# Substitutions in a minibinder against a head-to-tail connector protein

The target was a head-to-tail connector complex protein, or possibly one domain of it. Its binding site combined hydrophobic side chains on several strands with the N-terminal segment and an acidic stretch of loop and short helix.

Target sequence: MLGEETVHARTSAGIDNRGREVPAGPEWPIENCSVFPLGGTELLDATRDGATSAVRVLAPITGGLTGDHELKVRGSWYRIVGDAIAYVDAEDPELSGYDLTCTRGRG

Starting design, an 88-residue helical minibinder: PSLDEIKEILFIGIVNMMPEPTVKSLRKAVKTMKKLKSKKEVIKYVKKLMKKAEEDLEELKKKISSKALENAFNEAKKELEEEIKKLE

Predicted starting complex, target first:
């Protein structure tokens, strides 16, 4: 259903400031997302950066997303390209949200 | 196809046609699309968005000149018109 998809987020695994591995954080659900595949020129640009697939996700602000998060979309984990910057609409809170480009693969 | 599938297919088409979509414009379109109760209403709304996208392209062309932009717009428009024709 349009605008009613649940995706999951987690903090990406990484390396702390002492070189120690930090595992990915726990998953949490983000309801009421819209997911669109990227195609054409946008996918070619993502492939140039090492990605093998990409999606566009419209997510509500209640997800608390940052560029350190990754999203599980339809069973696959994607990284968020750049920073997750929220748009806040002062007049209609339902119009607030993220517009995220998410990629999967070497990047 | 179900009403939900029609909404998803046509929404992808209209997003690909928009020259400068914003979070606000996309979420407003999702909000409106979710309220529609029939194929006829969905097609009518999508055609309204197509007209707006053409107007937005003409306004954008006053600021930048790009044959690639115009070609991408025309291809997206053609594909969306073909999807609508299949459903009418």
């Amino acid at each position: 259903m349009l605008g009613e998809e649940t995706v999951h987020a987690r903090t990406s695994a990484g390396i702390d400031n002492r070189g120690r591995e930090v595992p990915a954080g726990p998953e949490w659900p983000i309801e009421n997302c819209s997911v669109f595949p990227l195609g054409g020129t946008e996918l070619l640009d993502a492939t140039r950066d090492g990605a093998t697939s990409a999606v566009r996700v419209l997510a509500p602000i209640t997800g608390g997303l940052t560029g350190d998060h990754e999203l599980k979309v339809r069973g696959s984990w994607y990284r968020i390209v750049g920073d997750a910057i929220a748009y806040v609409d002062a007049e209609d809170p339902e119009l607030s949200g993220y517009d995220l480009t998410c990629t999967r693969g070497r990047g | 196809p179900s009403l939900d599938e029609i909404k998803e297919i046509l929404f992808i088409g209209i997003v690909n046609m928009m020259p400068e979509p914003t979070v606000k414009s996309l979420r407003k379109a999702v909000k409106t699309m979710k309220k529609l109760k029939s194929k006829k209403e969905v097609i009518k709304y999508v055609k309204k968005l197509m007209k707006k996208a053409e107007e937005d392209l003409e306004e954008l062309k006053k600021k930048i000149s790009s044959k690639a932009l115009e070609n991408a717009f025309n291809e997206a428009k053609k594909e969306l018109e073909e999807e609508i024709k299949k459903l009418e």

At the start, the binder's first helix lay against Met1, Leu2 and Phe36 of the target. Its second helix reached the target's Leu58, Tyr87 and Leu95, and paired lysines with nearby acidic residues.

Every structure and binding outcome here came from prediction, with nothing measured. Each variant was compared with the parent, meaning the best design up to that point.

1. Benchmarked against the parent, the R27D variant ranked far lower for predicted binding. Arg27, on the binder's second helix, had hydrogen bonded to the backbone of target Glu94 and Ser96 and rested against Leu95 and Ser96. With aspartate, the binder could not be placed reliably on the target. A short, negative side chain was probably a poor match for backbone carbonyls in an already acidic region.

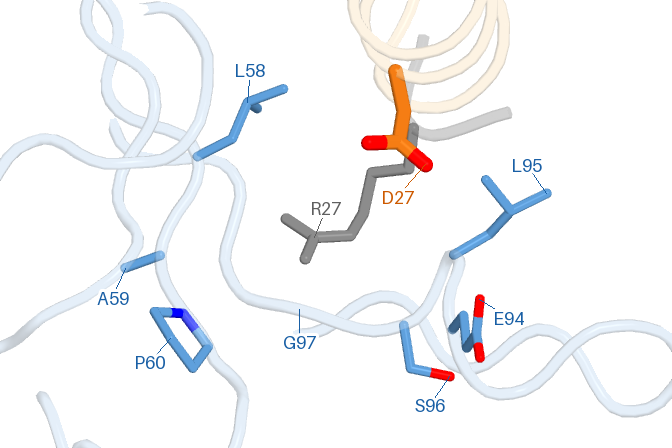
R27D near target Glu94, Leu95 and Ser96, with the old side chain in gray, the new one in orange and target residues in blue. Each close-up shows one of several predicted models, with close polar atoms joined by dashes; only those that persist from model to model count as bonds in the text.

2. In this binder, E8T boosted predicted binding. Glu8, on the first helix, had hydrogen bonded to the backbone of target Met1, whereas threonine only grazed Leu2. Elsewhere, binder Val23 gained contact with target Tyr98, while binder Arg27 and Lys34 lost their packing against Ser96 and Leu2, respectively. A small, neutral residue may have suited the target's N-terminus better, though the contacts gave no clear reason. E8T was carried forward.

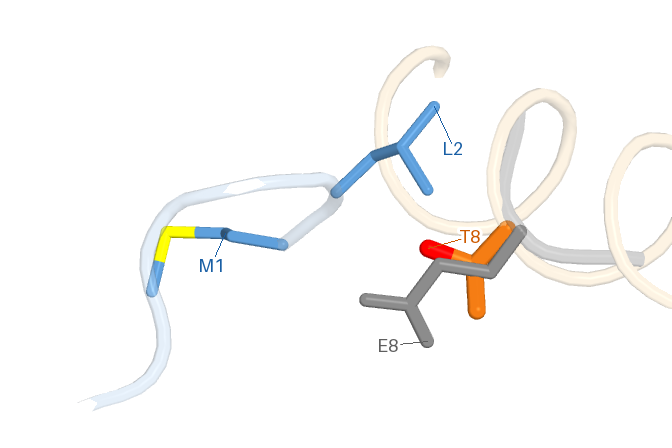
E8T beside Met1 and Leu2 of the target.

3. With R27K, the binder was predicted to hold the target about as tightly as the parent did. In this parent, Arg27 hydrogen bonded to the backbone of target Ala59, Glu94 and Ser96 and lay against Pro60 and Leu95. Lysine kept the bonds to Ala59 and Ser96 and packed against Leu58, Leu95 and Ser96. One long, positive side chain apparently stood in for another, and the parent was retained.

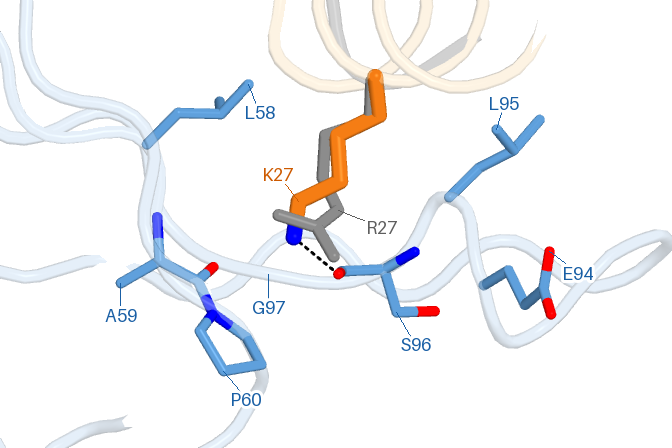
R27K among target residues including Ala59, Glu94, Leu95 and Ser96.

4. The computed outcome of L69F was no real change in binding. Leu69, on the binder's fourth helix, had only brushed target Thr41, and phenylalanine found no lasting contact. The position seemed too peripheral for a larger hydrophobic group to matter, and leucine stayed.

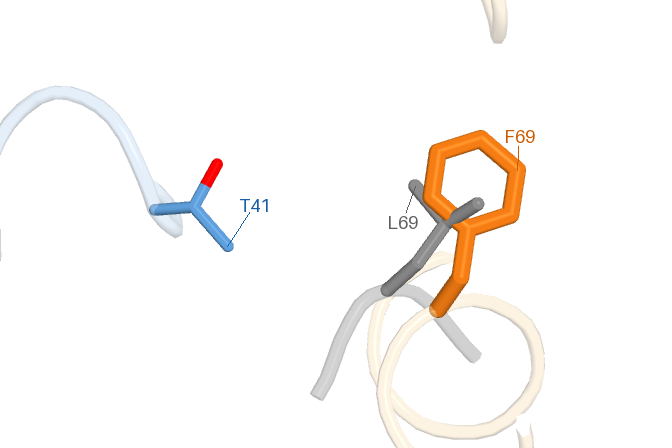
L69F next to target Thr41.

5. In the predictions, R27F appeared to boost binding. The arginine's hydrogen bonds to the target backbone disappeared, and the ring settled against Leu58, Ala59, Leu95, Gly97 and Tyr98. Binder Leu26 also gained packing with target Asp99, as did binder Lys31 with Glu94, while binder Val23 lost Gly97 and Tyr98. A flat, nonpolar ring covering leucines and backbone was plausibly worth more than polar bonds that had to compete with water. The parent became E8T/R27F.

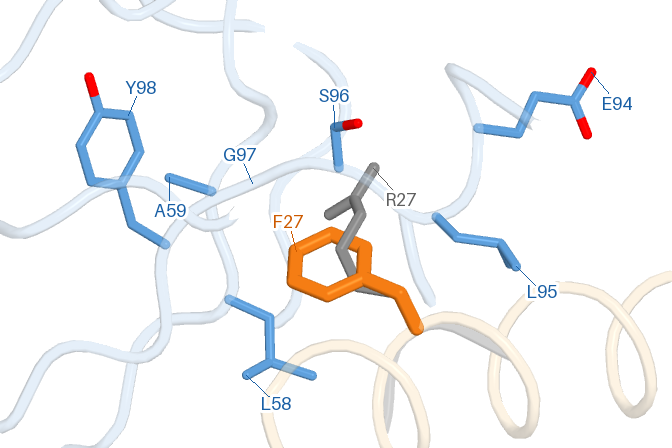
R27F with target Leu58, Ala59, Leu95, Gly97 and Tyr98.

6. Introducing V23S gave looser predicted binding. Val23, on the second helix, had sat against target Tyr87 and Asp99; serine kept both contacts and added a hydrogen bond to Asp99. Nearby packing shifted, with binder Leu26 trading target Asp99 for Arg56 and binder Phe27 losing Ala59. The new bond probably did not repay the loss of nonpolar surface beside the tyrosine ring, and valine remained.

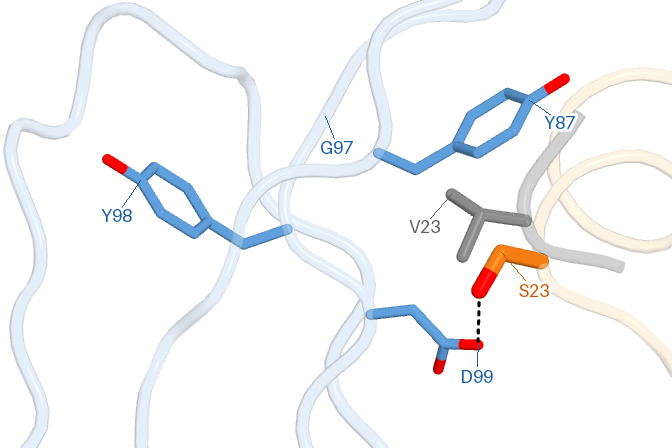
V23S beside target Tyr87 and Asp99.

7. Compared with the parent, the K24V variant ranked lower for predicted binding. Lys24, also on the second helix, had stretched along target Tyr87 and Leu95 and formed a salt bridge with Asp89. Valine reached only Leu95, and binder Lys31 stopped packing against target Glu94. The position seemed to need both length and a polar tip, neither of which valine offered.

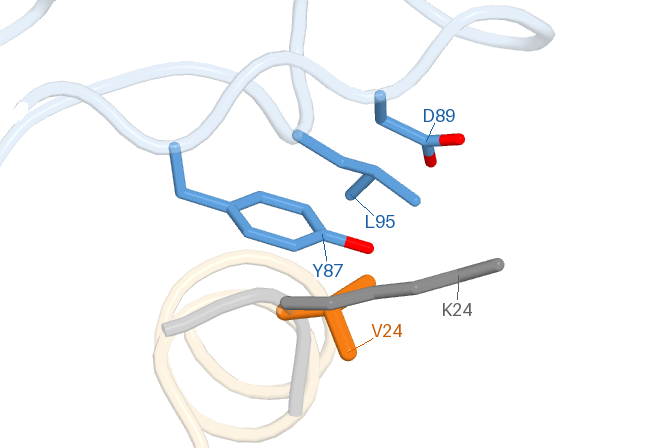
K24V with Tyr87, Asp89 and Leu95 of the target.

8. In this binder, P21W reduced modelled binding. Pro21, in the loop before the second helix, had made glancing contact with target Arg56. Tryptophan found no stable partner despite its size, and binder Leu26 lost contact with target Asp99. Proline restricts the backbone, so its value may have lain in positioning the helix that followed.

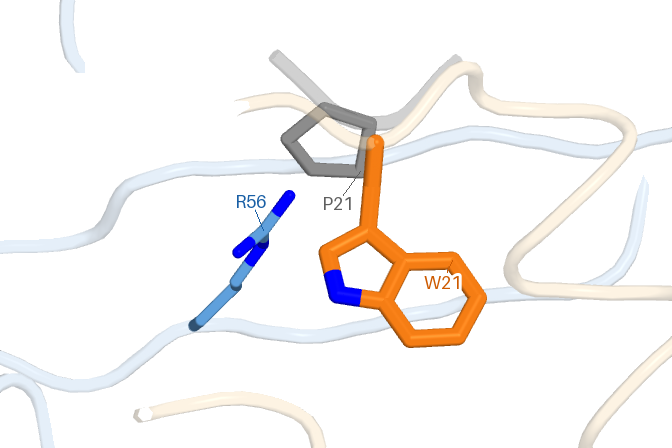
P21W near target Arg56.

9. With T8W, the binder was predicted to hold the target more loosely. Thr8 had only skimmed target Met1 and Leu2, while tryptophan pressed against both and extended to Val35 and Phe36. The broader contact did not explain the loss. One possibility was that the bulky ring crowded the target's N-terminal segment, where threonine left room. Threonine was kept.

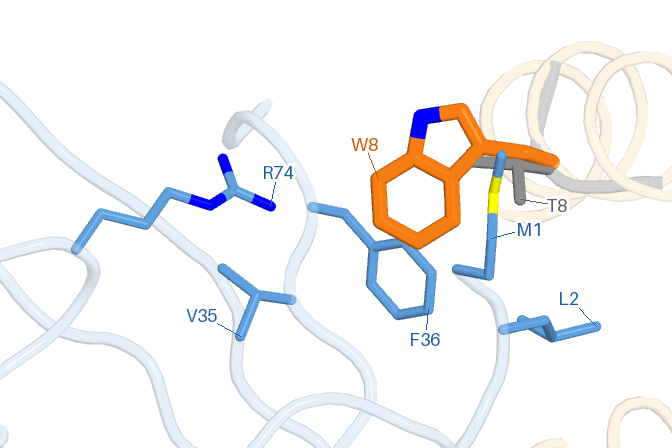
T8W with target Met1, Leu2, Val35 and Phe36.

10. The predicted outcome of K24Q was essentially unchanged binding. Glutamine preserved the lysine's packing against target Tyr87 and Leu95, and replaced the salt bridge to Asp89 with hydrogen bonds to Tyr87 and Asp89. Set beside the valine result, this suggested that a neutral residue could serve if it still reached those partners. The parent did not change.

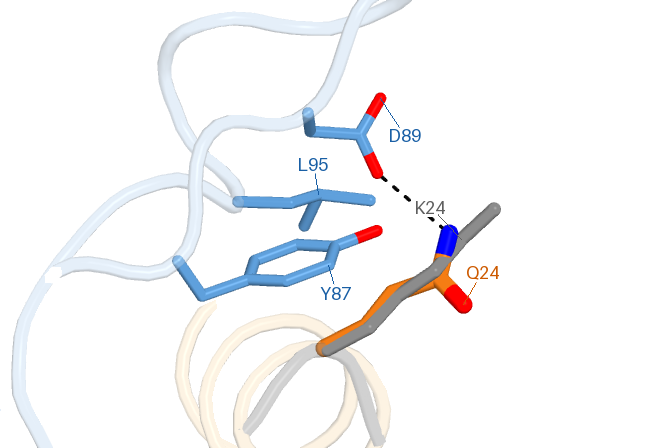
K24Q alongside target Tyr87, Asp89 and Leu95.

11. In the models, F27I appeared to compromise binding. Isoleucine retained contact with target Leu95 and Gly97 but gave up the ring's contacts with Leu58, Ala59 and Tyr98. Binder Leu26 also lost target Asp99, and binder Lys31 lost its salt bridge to Asp92. Hydrophobicity alone seemed insufficient, since the smaller, branched side chain did not span the patch.

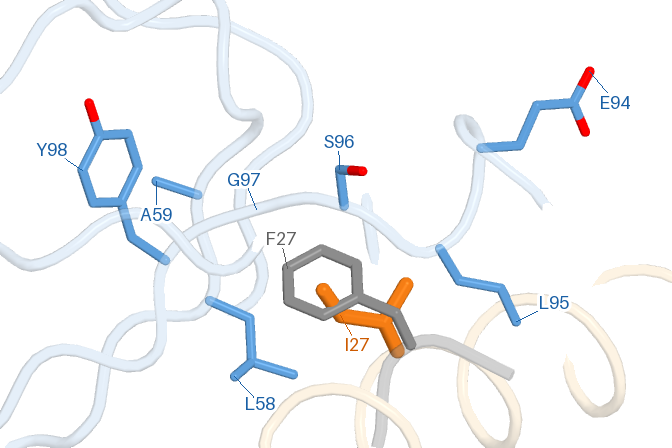
F27I amid target Leu58, Ala59, Leu95, Gly97 and Tyr98.

12. Introducing L26Y led to looser computed binding. Leu26, on the second helix, had rested against target Leu58 and Asp99, and tyrosine touched the same residues. The contacts therefore left the result unexplained, although a rigid ring may have been harder to accommodate there.

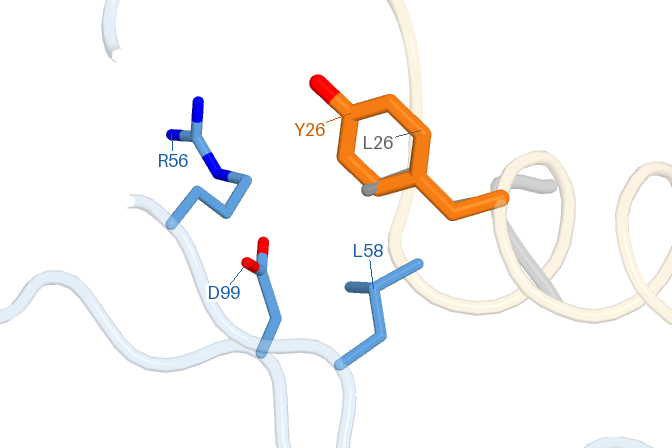
L26Y with target Arg56, Leu58 and Asp99.

13. With L26K, the binder was expected to bind much like the parent. Lysine maintained the leucine's packing against target Leu58 and Asp99 and added salt bridges to Glu42 and Asp99, but it also brought a positive charge close to Arg56. That repulsion, together with the cost of partly burying a charge, may have cancelled the attraction. Leucine stayed in place.

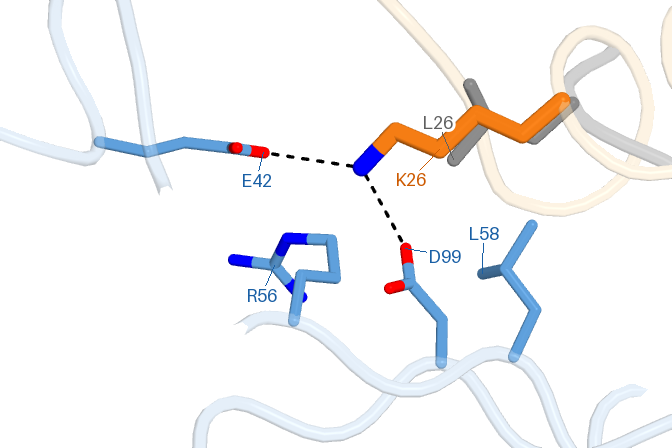
L26K among target Glu42, Arg56, Leu58 and Asp99.

14. The outcome of F27L was a predicted loss of binding strength. Leucine contacted target Leu95 and Ser96 but no longer reached Leu58, Ala59, Gly97 or Tyr98. New contacts elsewhere, from binder Val23 to target Tyr98 and from binder Lys34 to Gly3 and Glu4, did not make up the difference. As with isoleucine, an aliphatic side chain seemed unable to replace the ring's broad face.

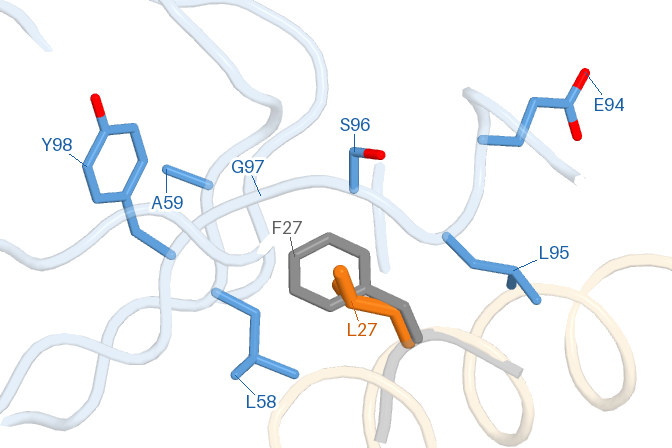
F27L near target Leu58, Leu95, Ser96 and Tyr98.

15. Set against the parent, the L26I variant ranked far lower for predicted binding. Isoleucine still touched target Leu58 but lost Asp99, and the neighbouring binder Phe27 lost Ala59. Branching closer to the backbone may have disturbed the local fit in a way that leucine and flexible lysine did not. Even so, the contact changes were modest for so large a drop.

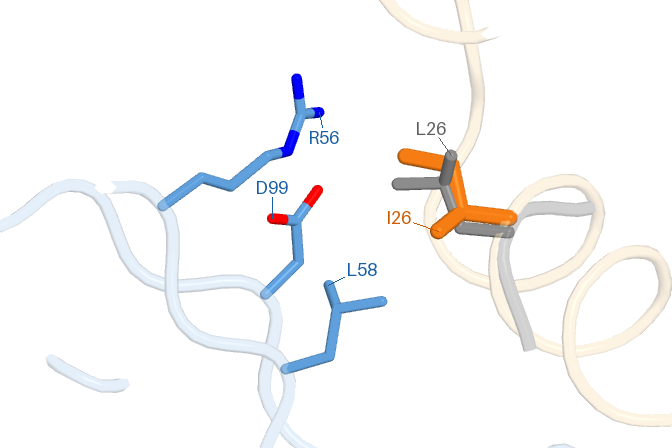
L26I beside target Arg56, Leu58 and Asp99.

16. In this binder, K24R improved predicted binding. Like lysine, arginine lay against target Tyr87 and Leu95 and formed a salt bridge with Asp89, so no new partner accounted for the gain. Its flat guanidinium group may have met the carboxylate or the tyrosine ring with better geometry. The parent became E8T/K24R/R27F.

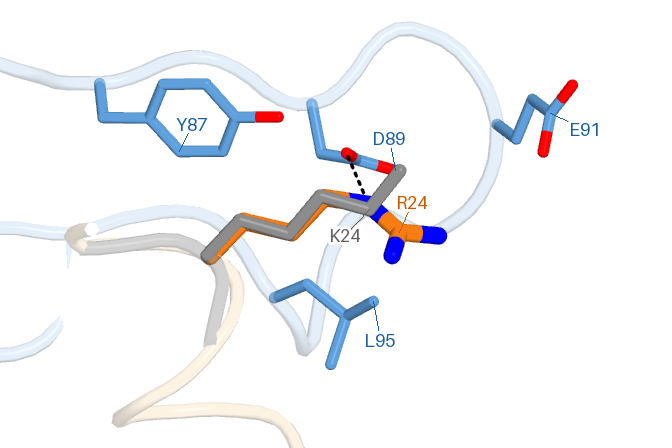
K24R with target Tyr87, Asp89, Glu91 and Leu95.

17. With K63E, the binder was modelled as binding about as well as the parent. Neither lysine nor glutamate at this third-helix position made a persistent contact with the target. The charge reversal was probably too far from the interface to matter, and it was not kept.

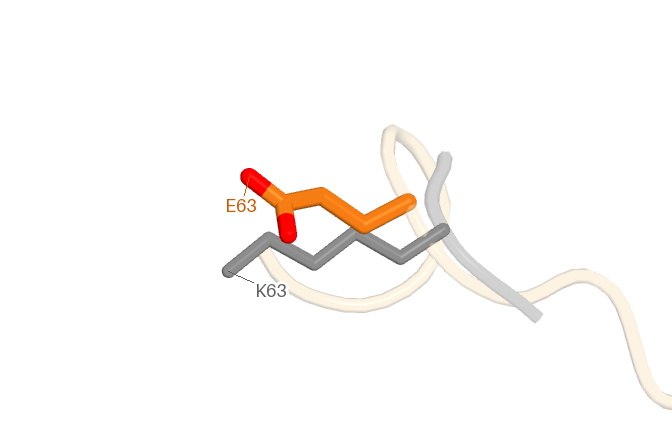
K63E, with no target residue close enough to be drawn.

18. The computed outcome of P21D was weaker binding. Aspartate lost the proline's light touch on target Arg56 and formed no salt bridge with it. Binder Phe11, Ile12 and Leu26 also lost their respective contacts with target Leu58, Pro37 and Asp99. As with tryptophan, the changes elsewhere suggested that proline helped hold the binder's helices in position.

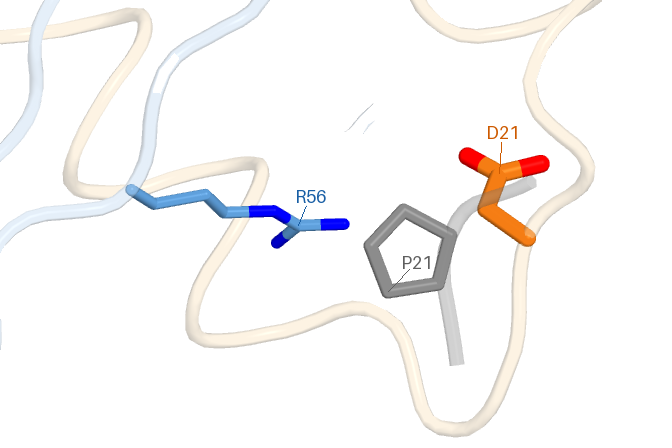
P21D next to target Arg56.

19. In the predictions, F11S appeared to strengthen binding. Phe11, on the first helix, had contacted target Leu2, Phe36 and Leu58. Serine kept only Leu2, but binder Val15 gained packing against target Phe36. Removing the ring may have let the helix settle more comfortably, although the contacts explained the gain only in part. F11S was carried forward.

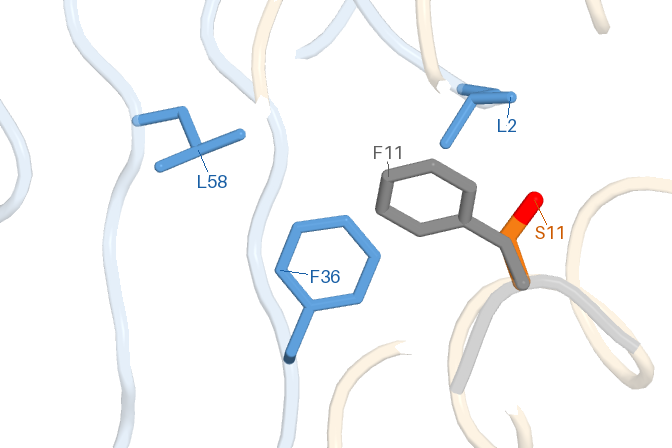
F11S with target Leu2, Phe36 and Leu58.

The best design overall was E8T/F11S/K24R/R27F. It ranked far above the starting design for predicted binding, and its interface was modelled with confidence.

Final sequence: PSLDEIKTILSIGIVNMMPEPTVRSLFKAVKTMKKLKSKKEVIKYVKKLMKKAEEDLEELKKKISSKALENAFNEAKKELEEEIKKLE

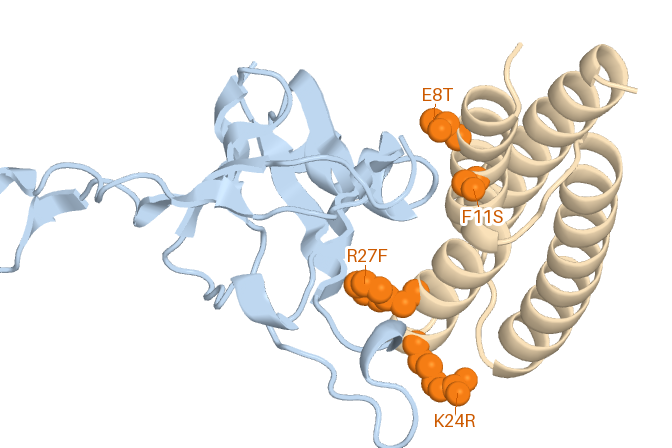
The whole final complex, with the target in pale blue, the binder in pale orange and the side chains of E8T/F11S/K24R/R27F as orange spheres.

For this target, the predictions favored an interface built around the binder's second helix. Position 27 did best with phenylalanine, spread across target Leu58, Ala59, Leu95, Gly97 and Tyr98. Binder position 24 called for a long side chain with a polar tip, preferably arginine, that could lie along target Tyr87 and reach Asp89. Valine was preferred to serine at binder position 23, and leucine or lysine suited position 26. Binder Lys31 paired with target Asp92 and Glu94, and binder Val30, Met33 and Lys34 covered target Leu2, though these positions were never varied.

On the first helix, the predictions favored small, neutral residues at positions 8 and 11, facing the target's N-terminus. The binder's unchanged Ile12 and Val15 met target Phe36, and its Asn16 hydrogen bonded to the backbone of target Pro37 and Gly39. Proline was preferred at binder position 21 despite having little direct contact.

The predictions argued most strongly against aspartate at binder position 27 and isoleucine at 26. They also disfavored aliphatic replacements for Phe27, a short nonpolar residue at 24, and large rings at 8 or 26. Aromatic bulk was predicted to help only at position 27, over the target's patch between Leu58 and Leu95.